Minibinder design against a Streptomyces NTP pyrophosphohydrolase

The target is a Streptomyces protein, or possibly one domain of it, classed among the NTP pyrophosphohydrolases including oxidative damage repair enzymes.

Target sequence: MTTIAARPQVIAGFGHLAPPRLCMDWPWCESDPVPGGLPVTQCWGWLFVPDGRCLVLIDTRRRLPMLPGGTVETQDIDPTQTLYREAHEEAHLAVGPTHYLGYLHDTNSGSYAGIDACARVRMAGPISHIGPSTPDPASGITMLRFLATPHRVVELFGWGEQGHQQADAAIRAANGLWNYPIASSSTDVQQVPLEGLRP

Starting binder: MKEKIDKEIFLKEFLEALKEIKKEVEKSGKPYLVIFRVDYDEDGKPIIEEEEFYFLEIEKKEDGKWEIKLGEDFKEFLKKVLEN

Here is the predicted structure of the unmutated complex.
């Protein structure tokens, strides 16, 4: 009979691992349409399951927590398509009709070459299916998938009061549009299994 | 899952990791969601194909007591280790 060692390796601890305050320096423009002439460069989503939790990703190589989403690419018809594409590619989600929440006004301009300022859009959306996870064949990056309440996500990311304002907007949208409950603080964080989960 | 896991090694290293995490919680004053991988090794070499990810939540409450909530998959892992 052979014994084998099993050793825990801490990958991430969330409480103060939020990136330097760059994202928190950008004003949250809740409900306002993105002004004409301000390019939309990114779209990210508060994507909900019916119990009122949302899905969060963790990039295990960079040790970075993130919402589903990413950079707008030339094939995207609009930022909503960016979110659908990224949610499918990174998190293996099918997402129903989304709802615009607002944007972060990135005035630091150095984020994208040749752009003085840009908008980083936030949407809410219902998850209709969480499929099996596979590593990205091109990059080899594995994303872990977790369900947590929106305010718990803000606490884990360290986004502060502005983050809680975004979470409130997302919760109001999910409750008002899809009748999802306002999840209680007692709702546990849950890792999504590799084979997926039926919401 | 391997049939025989050396539970003394795992528990020792897990408790050491918890000590370090508690120091971080105390410095920050914030609750932590901790995500960790269980690495397996044979003859001192990691077996890369054996990756299992788990989580726990840890907080120091206002009364000074620690609260640790284990993720469900981690609870199942520990049951197997301790029953082994």
């Amino acid at each position: 009979m052979t014994t084998i060692a099993a050793r825990p390796q801490v990958i991430a601890g969330f409480g103060h691992l939020a990136p330097p305050r760059l994202c928190m320096d950008w004003p949250w423009c809740e409900s306002d349409p993105v002004p004409g002439g301000l390019p939309v460069t990114q779209c990210w989503g508060w994507l909900f399951v019916p119990d009122g939790r949302c899905l969060v990703l963790i990039d295990t190589r960079r040790r970075l927590p993130m919402l589903p989403g990413g950079t707008v690419e030339t094939q995207d018809i609009d930022p909503t398509q960016t979110l659908y594409r990224e949610a499918h590619e990174e998190a293996h989600l099918a997402v129903g009709p989304t709802h615009y929440l607002g944007y972060l006004h990135d005035t630091n301009s150095g984020s994208y070459a040749g752009i003085d300022a840009c908008a980083r859009v936030r949407m809410a959306g219902p998850i209709s299916h969480i499929g099996p996870s596979t590593p990205d064949p091109a990059s080899g990056i594995t994303m872990l998938r977790f369900l947590a309440t929106p305010h718990r996500v803000v606490e884990l990311f360290g986004w502060g009061e502005q983050g809680h304002q975004q979470a409130d907007a997302a919760i109001r949208a999910a409750n008002g549009l899809w009748n999802y409950p306002i999840a209680s603080s007692s709702t546990d964080v849950q890792q999504v299994p590799l084979e997926g989960l039926r919401p | 899952m391997k049939e025989k896991i050396d539970k003394e090694i795992f528990l020792k290293e897990f408790l050491e990791a918890l000590k370090e995490i508690k120091k971080e919680v105390e410095k920050s004053g914030k609750p932590y969601l901790v995500i960790f991988r269980v690495d397996y090794d044979e003859d001192g070499k990691p077996i890369i194909e054996e990756e299992e990810f788990y989580f726990l939540e840890i907080e120091k409450k206002e009364d000074g007591k620690w609260e640790i909530k284990l993720g469900e998959d981690f609870k199942e892992f520990l049951k197997k280790v301790l029953e082994n």

All structures and binding effects here are computed estimates that await experimental confirmation.

Step 1. Bearing D6K, R37N and F77R, the binder is predicted to bind less strongly than the starting design, which remains the baseline. Originally, binder Asp6 and Arg37 make backbone hydrogen bonds with target Ile4 and Gln9, while Phe77 only grazes target Ala6. The variant cannot be placed reliably, so contacts do not explain the loss.

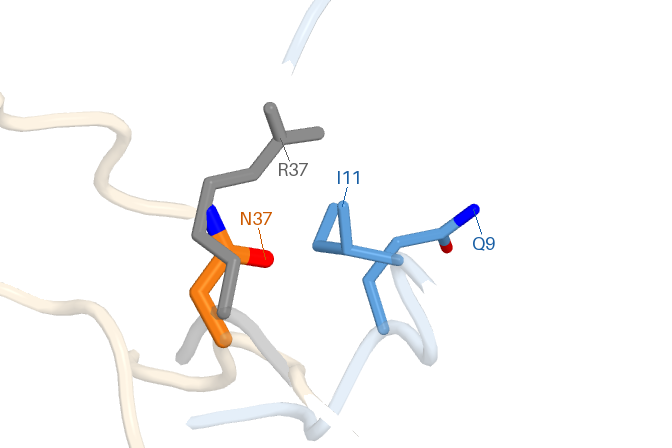
R37N, overlaid on the baseline pose near target Gln9 and Ile11, with the old side chain gray, the new one orange and target residues blue. Here and below, any dashes link polar atoms that lie close in one sampled model; the text counts only contacts that most of the models share.

Step 2. My read on K2R, I9V and S28T is a probable loss in predicted affinity. Of the original residues, only Ile9 in the binder's first helix has a steady partner, target Ala5. Valine shortens its reach, but the pose is too uncertain to assign blame.

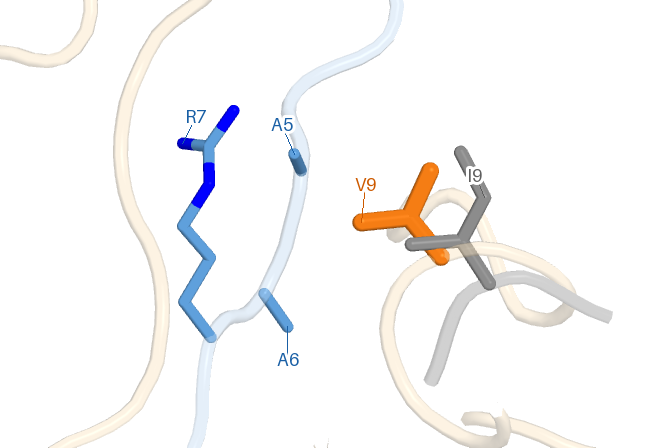
I9V beside target Ala5, Ala6 and Arg7.

Step 3. With I5Y and E13W, interaction with the target is expected to be disfavoured. Binder Ile5 is marginal to the interface, whereas helical Glu13 forms a salt bridge with target Arg7. Tryptophan cannot supply that charge, a plausible cost, though no dependable pose emerges.

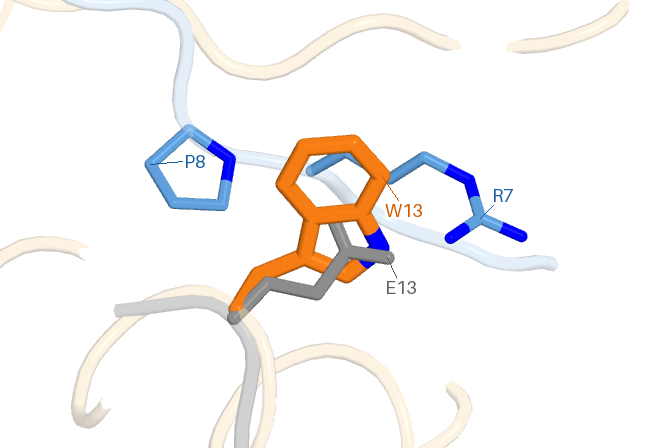
E13W, overlaid on the baseline pose near target Arg7 and Pro8.

Step 4. Carrying I21F and R37T, the binder is predicted to bind more weakly. Phenylalanine adds bulk where the binder's first helix brushes target Val10, and threonine replaces the strand residue paired with target Gln9. With the variant's placement unresolved, the cause stays open.

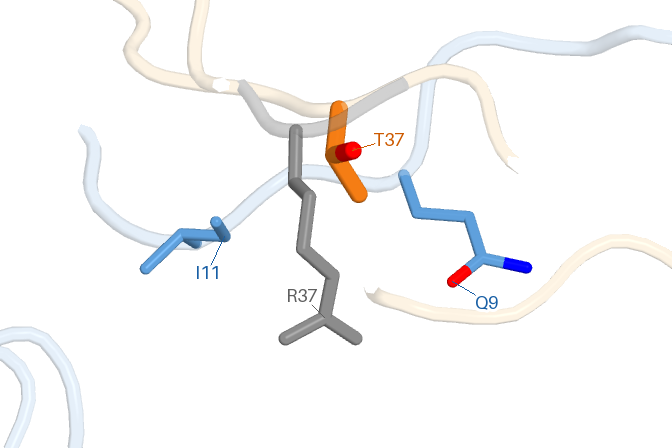
R37T beside target Gln9 and Ile11.

Step 5. For K30R, my read is a likely gain in computed affinity. In a binder loop, Lys30 only grazes target Gly15; arginine hydrogen-bonds to the backbone of target Phe14 and Leu156 and rests against Gly158. Its guanidinium group offers several donors, which probably helps it bridge two stretches of the target. This becomes the baseline.

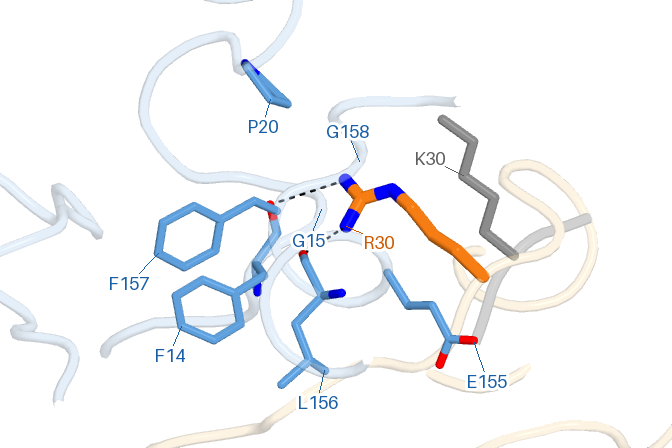
K30R among target Phe14, Gly15, Leu156 and Gly158.

Step 6. Under E51D and E57I, the modelled interaction is favoured, and both mutations are kept. Binder Asp51 gains packing and a hydrogen bond to the backbone of target Ile141, which glutamate scarcely reached. In the binder's third strand, Ile57 gives up a salt bridge with target Arg152 and a hydrogen bond to Val189, but removes a like charge near Asp188 and lies against Leu156 and Val189. Either mutation could supply the gain.

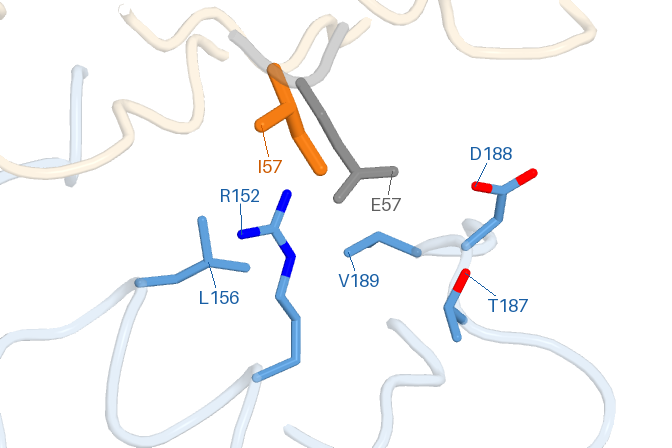
E57I near target Arg152, Leu156, Asp188 and Val189.

Step 7. Bearing R30A and I57L, the binder is predicted to bind far less strongly. Binder Leu57 only skims target Leu156 and Val189, suggesting that shape matters here as well as hydrophobicity. Alanine removes the donors of binder Arg30, although in this baseline that arginine touches target Gly15 and Glu155 only lightly.

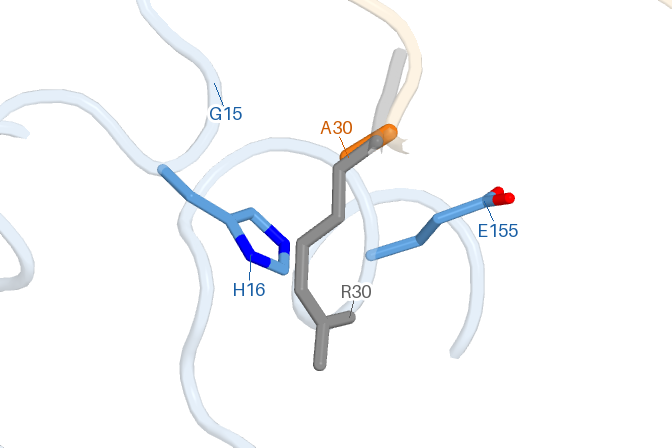
R30A near target Gly15, His16 and Glu155.

Step 8. My read on D6S, I9L and F10L is probably no real difference in predicted affinity. Binder positions 6 and 9 lose their hold on target Thr3, Ile4 and Arg7, while Leu10 keeps target Pro8 but loses Ala6. This edge of the interface appears tolerant. The baseline stands.

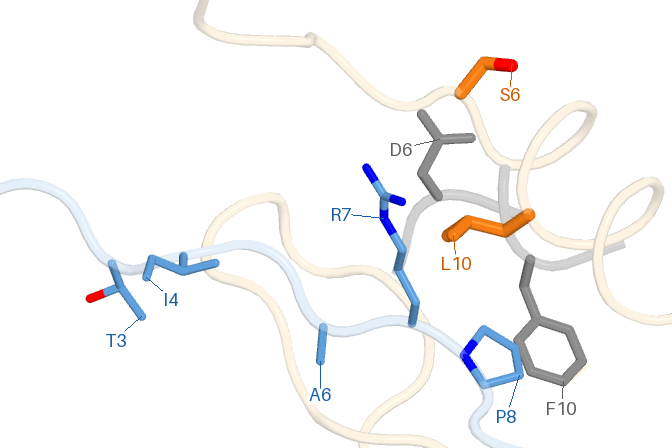
F10L and D6S along target Thr3, Ile4, Ala6 and Pro8.

Step 9. With R37K, F53Y and I57Y, binding is expected to be disfavoured. Binder Lys37 and Tyr53 retain their predecessors' contacts, including target Ile11. Tyr57 hydrogen-bonds to target Arg152 but leaves Leu156, as does binder Leu33. Uncovering that hydrophobic side chain may outweigh the new bond.

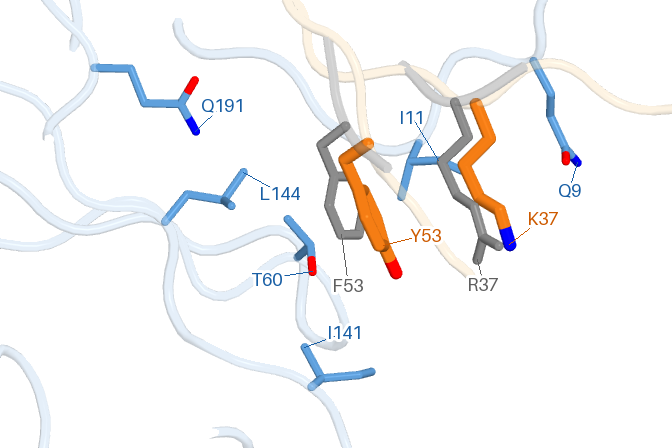
F53Y and R37K near target Gln9, Ile11, Thr60 and Leu144.

Step 10. Carrying F36A and F55Y, the binder is predicted to bind much more weakly. Alanine removes the ring that covered target Val10, and neighbouring binder Ile35 loses its backbone bond to target Ala12. Binder Tyr55 stays against target Phe146 and Gln191 and adds bonds to the backbone of Val189 and Gln191. Loosened strand pairing seems the likelier cause, though neither mutation is isolated.

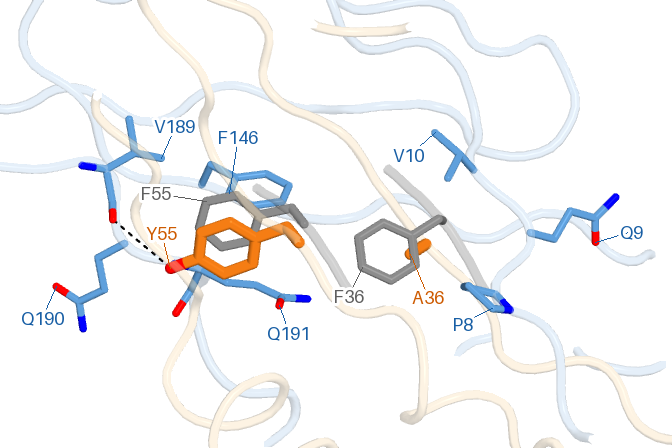
F55Y and F36A near target Val10, Phe146, Val189 and Gln191.

Step 11. For L33R, R37H and D41Q, I read a probable large loss in computed affinity. All lie in the binder's second strand. Arginine brings charge where leucine met target Phe14 and Leu156, histidine alters a contact with target Ile11, and glutamine cannot keep the salt bridge to target Arg7. These remain suspicions, since the variant has no trustworthy pose.

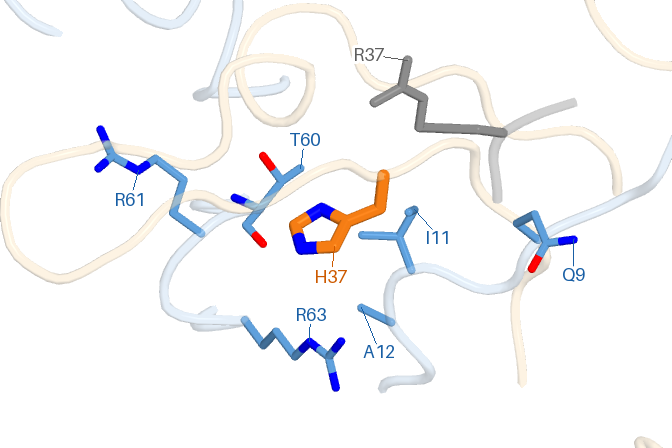
R37H, overlaid on the baseline pose near target Gln9, Ile11 and Thr60.

Step 12. Under K4M, L33F and V38G, the modelled interaction is strongly disfavoured. Binder Met4 loses the backbone bond to target Ile4, and Phe33 trades target Phe14 for Ile58 and Phe146. Gly38 gives up target Ala6 and may make the binder's second strand too flexible. Any of these could contribute.

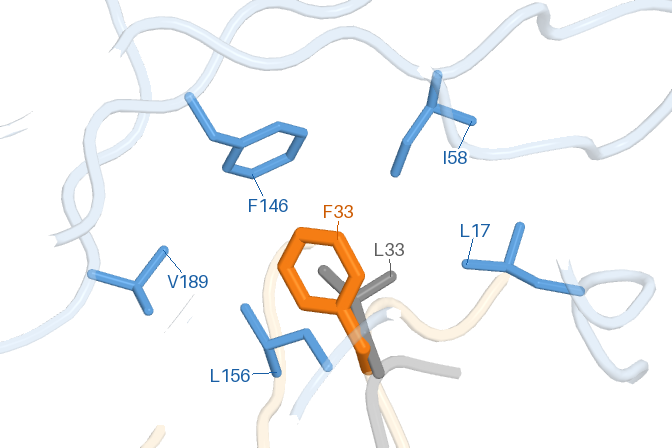
L33F near target Ile58, Phe146 and Leu156, with the old binder overlaid on the new pose.

Step 13. Bearing K4R and I57M, the binder is predicted to bind far less strongly. Binder Arg4 keeps its backbone bond to target Ile4 and adds contact with Met1. Binder Met57 shifts from target Leu156 to Arg152. Elsewhere, binder Leu33 also leaves Leu156, and Asp41 loses its backbone bond to target Ala5. As with Tyr57, poorer coverage of Leu156 is a possible cause.

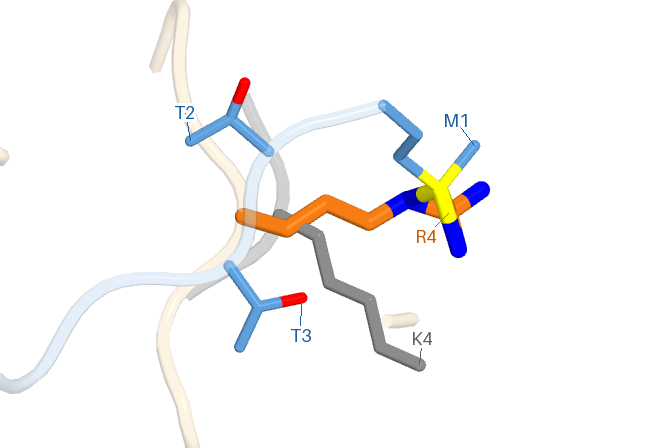
K4R beside target Met1, Thr2 and Thr3.

Step 14. My read on F14R and R30L is probably a steep drop in predicted affinity. Both original binder residues touch the target only lightly, and the variant finds no convincing pose, so contacts explain little. A charge in place of helical Phe14 might disturb the binder's own fold.

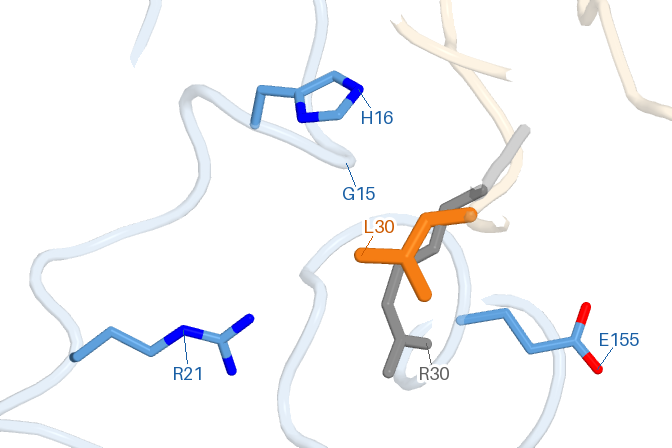
R30L near target Gly15, His16, Arg21 and Glu155.

Step 15. With D41E and F55W, interaction is expected to be favoured, and both join the baseline. Binder Glu41 preserves the backbone bond to target Ala5 and the salt bridge with Arg7. Binder Trp55 sits against target Phe146 and Gln191 and adds a hydrogen bond to the latter, while Lys69 gains one to the backbone of target Val189. The indole's broad face and NH donor may suit this partly polar patch, though Glu41 could share the credit.

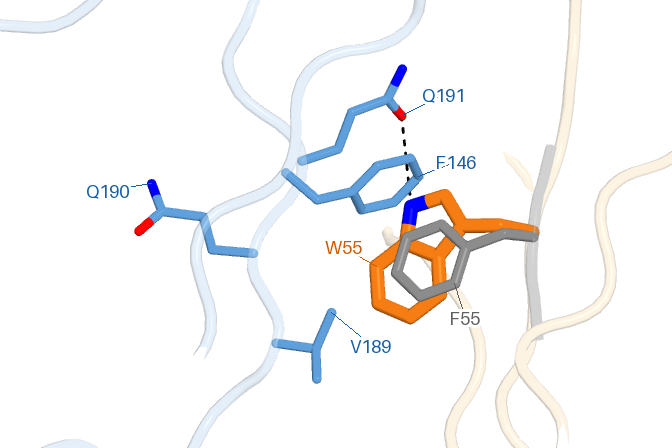
F55W among target Phe146, Val189, Gln190 and Gln191.

Step 16. Carrying A17M, R37T and Y40F, the binder is predicted to bind more strongly, and all three are retained. From the binder's first helix, Met17 reaches target Pro8 and Val10, plausibly filling space that alanine left empty. Thr37 and Phe40 keep the earlier contacts, while binder Ser28 and Tyr32 gain hydrogen bonds to target Gly15 and His16. R37T is evidently acceptable here, so the loss in step 4 may reflect I21F or the different background.

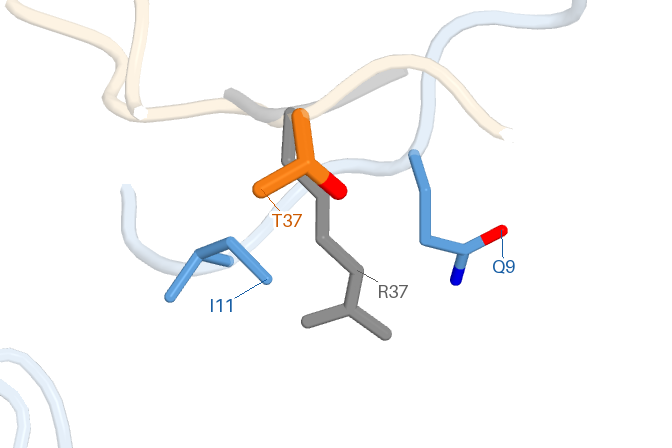
R37T next to target Gln9 and Ile11.

Step 17. For E3Y, Y32F and I57T, my read is a likely loss in computed affinity. Binder Tyr3 adds contact with target Thr2, but Phe32, lacking the hydroxyl, loses the hydrogen bond and packing with target His16. The smaller, polar Thr57 keeps target Val189 and loses Leu156. Either deficit could account for the result.

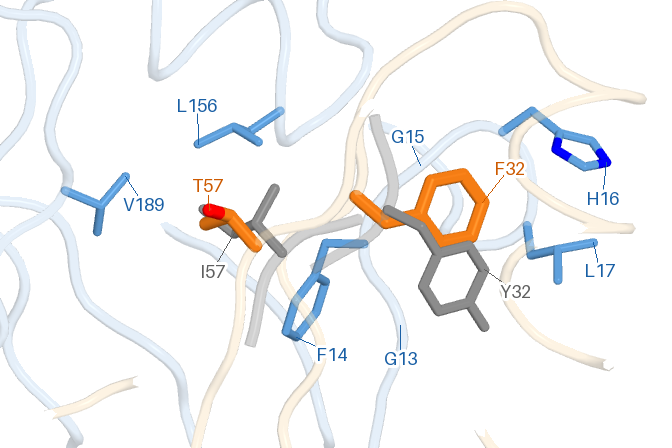
Y32F and I57T near target Phe14, His16, Leu156 and Val189.

Step 18. Under K2I and E41V, the modelled interaction is essentially unaffected, and the baseline stays. Binder position 2 has no stable partner either way. Val41 keeps the backbone bond to target Ala5 but forfeits the salt bridge with Arg7. That bridge may be dispensable, or offset by new contacts between the binder's N-terminus and target Ile4.

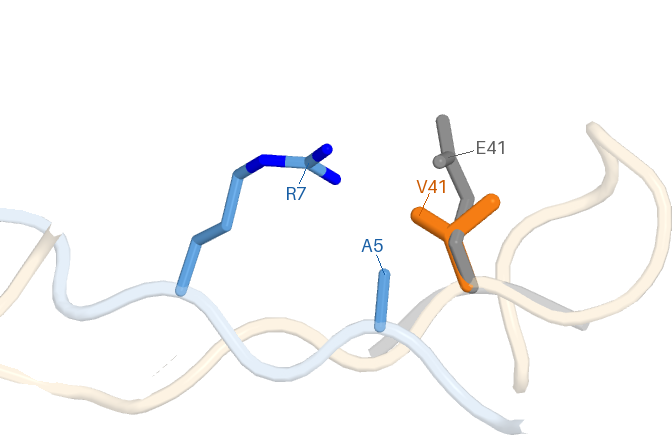
E41V beside target Ala5 and Arg7.

The best design is the one from step 16, carrying A17M, K30R, R37T, Y40F, D41E, E51D, F55W and E57I. It is predicted to bind far better than the starting design, with a confidently modelled interface.

Final binder: MKEKIDKEIFLKEFLEMLKEIKKEVEKSGRPYLVIFTVDFEEDGKPIIEEDEFYWLIIEKKEDGKWEIKLGEDFKEFLKKVLEN

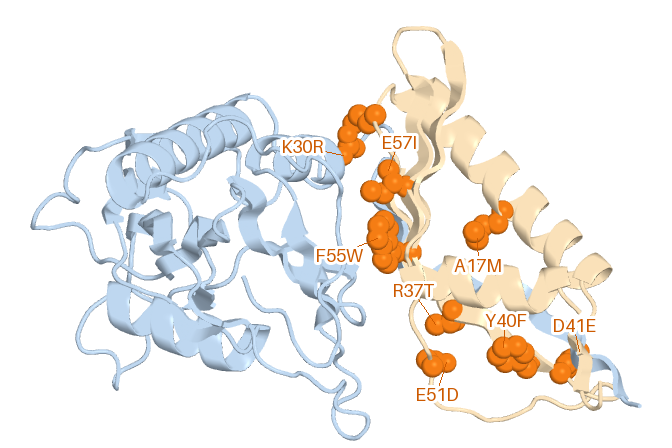
The whole final complex, with the target pale blue, the binder pale orange and side chains that differ from the start as orange spheres.

The predictions favour a binder whose second strand, through positions 33 to 41, pairs backbone to backbone with target Ala5 through Phe14. Hydrophobic side chains line that pairing: binder Leu33, Ile35, Phe36, Val38 and Phe40, joined by Met17 over target Pro8 and Val10. Around it, the favoured binder has arginine at 30 to reach the target backbone, tyrosine at 32 for target His16, tryptophan at 55 for target Phe146 and Gln191, and isoleucine at 57 to span target Leu156 and Val189.

The predictions argue against trimming binder positions 36 and 38, putting charge at 14 or 33, making 30 nonpolar, or replacing Ile57 with leucine, tyrosine, methionine or threonine. Binder positions 6, 10 and 41 look more forgiving, although some variants changed at 6 and 41 lose ground. Only K30R is tested alone, so the other preferences are inferences from grouped mutations and modelled contacts.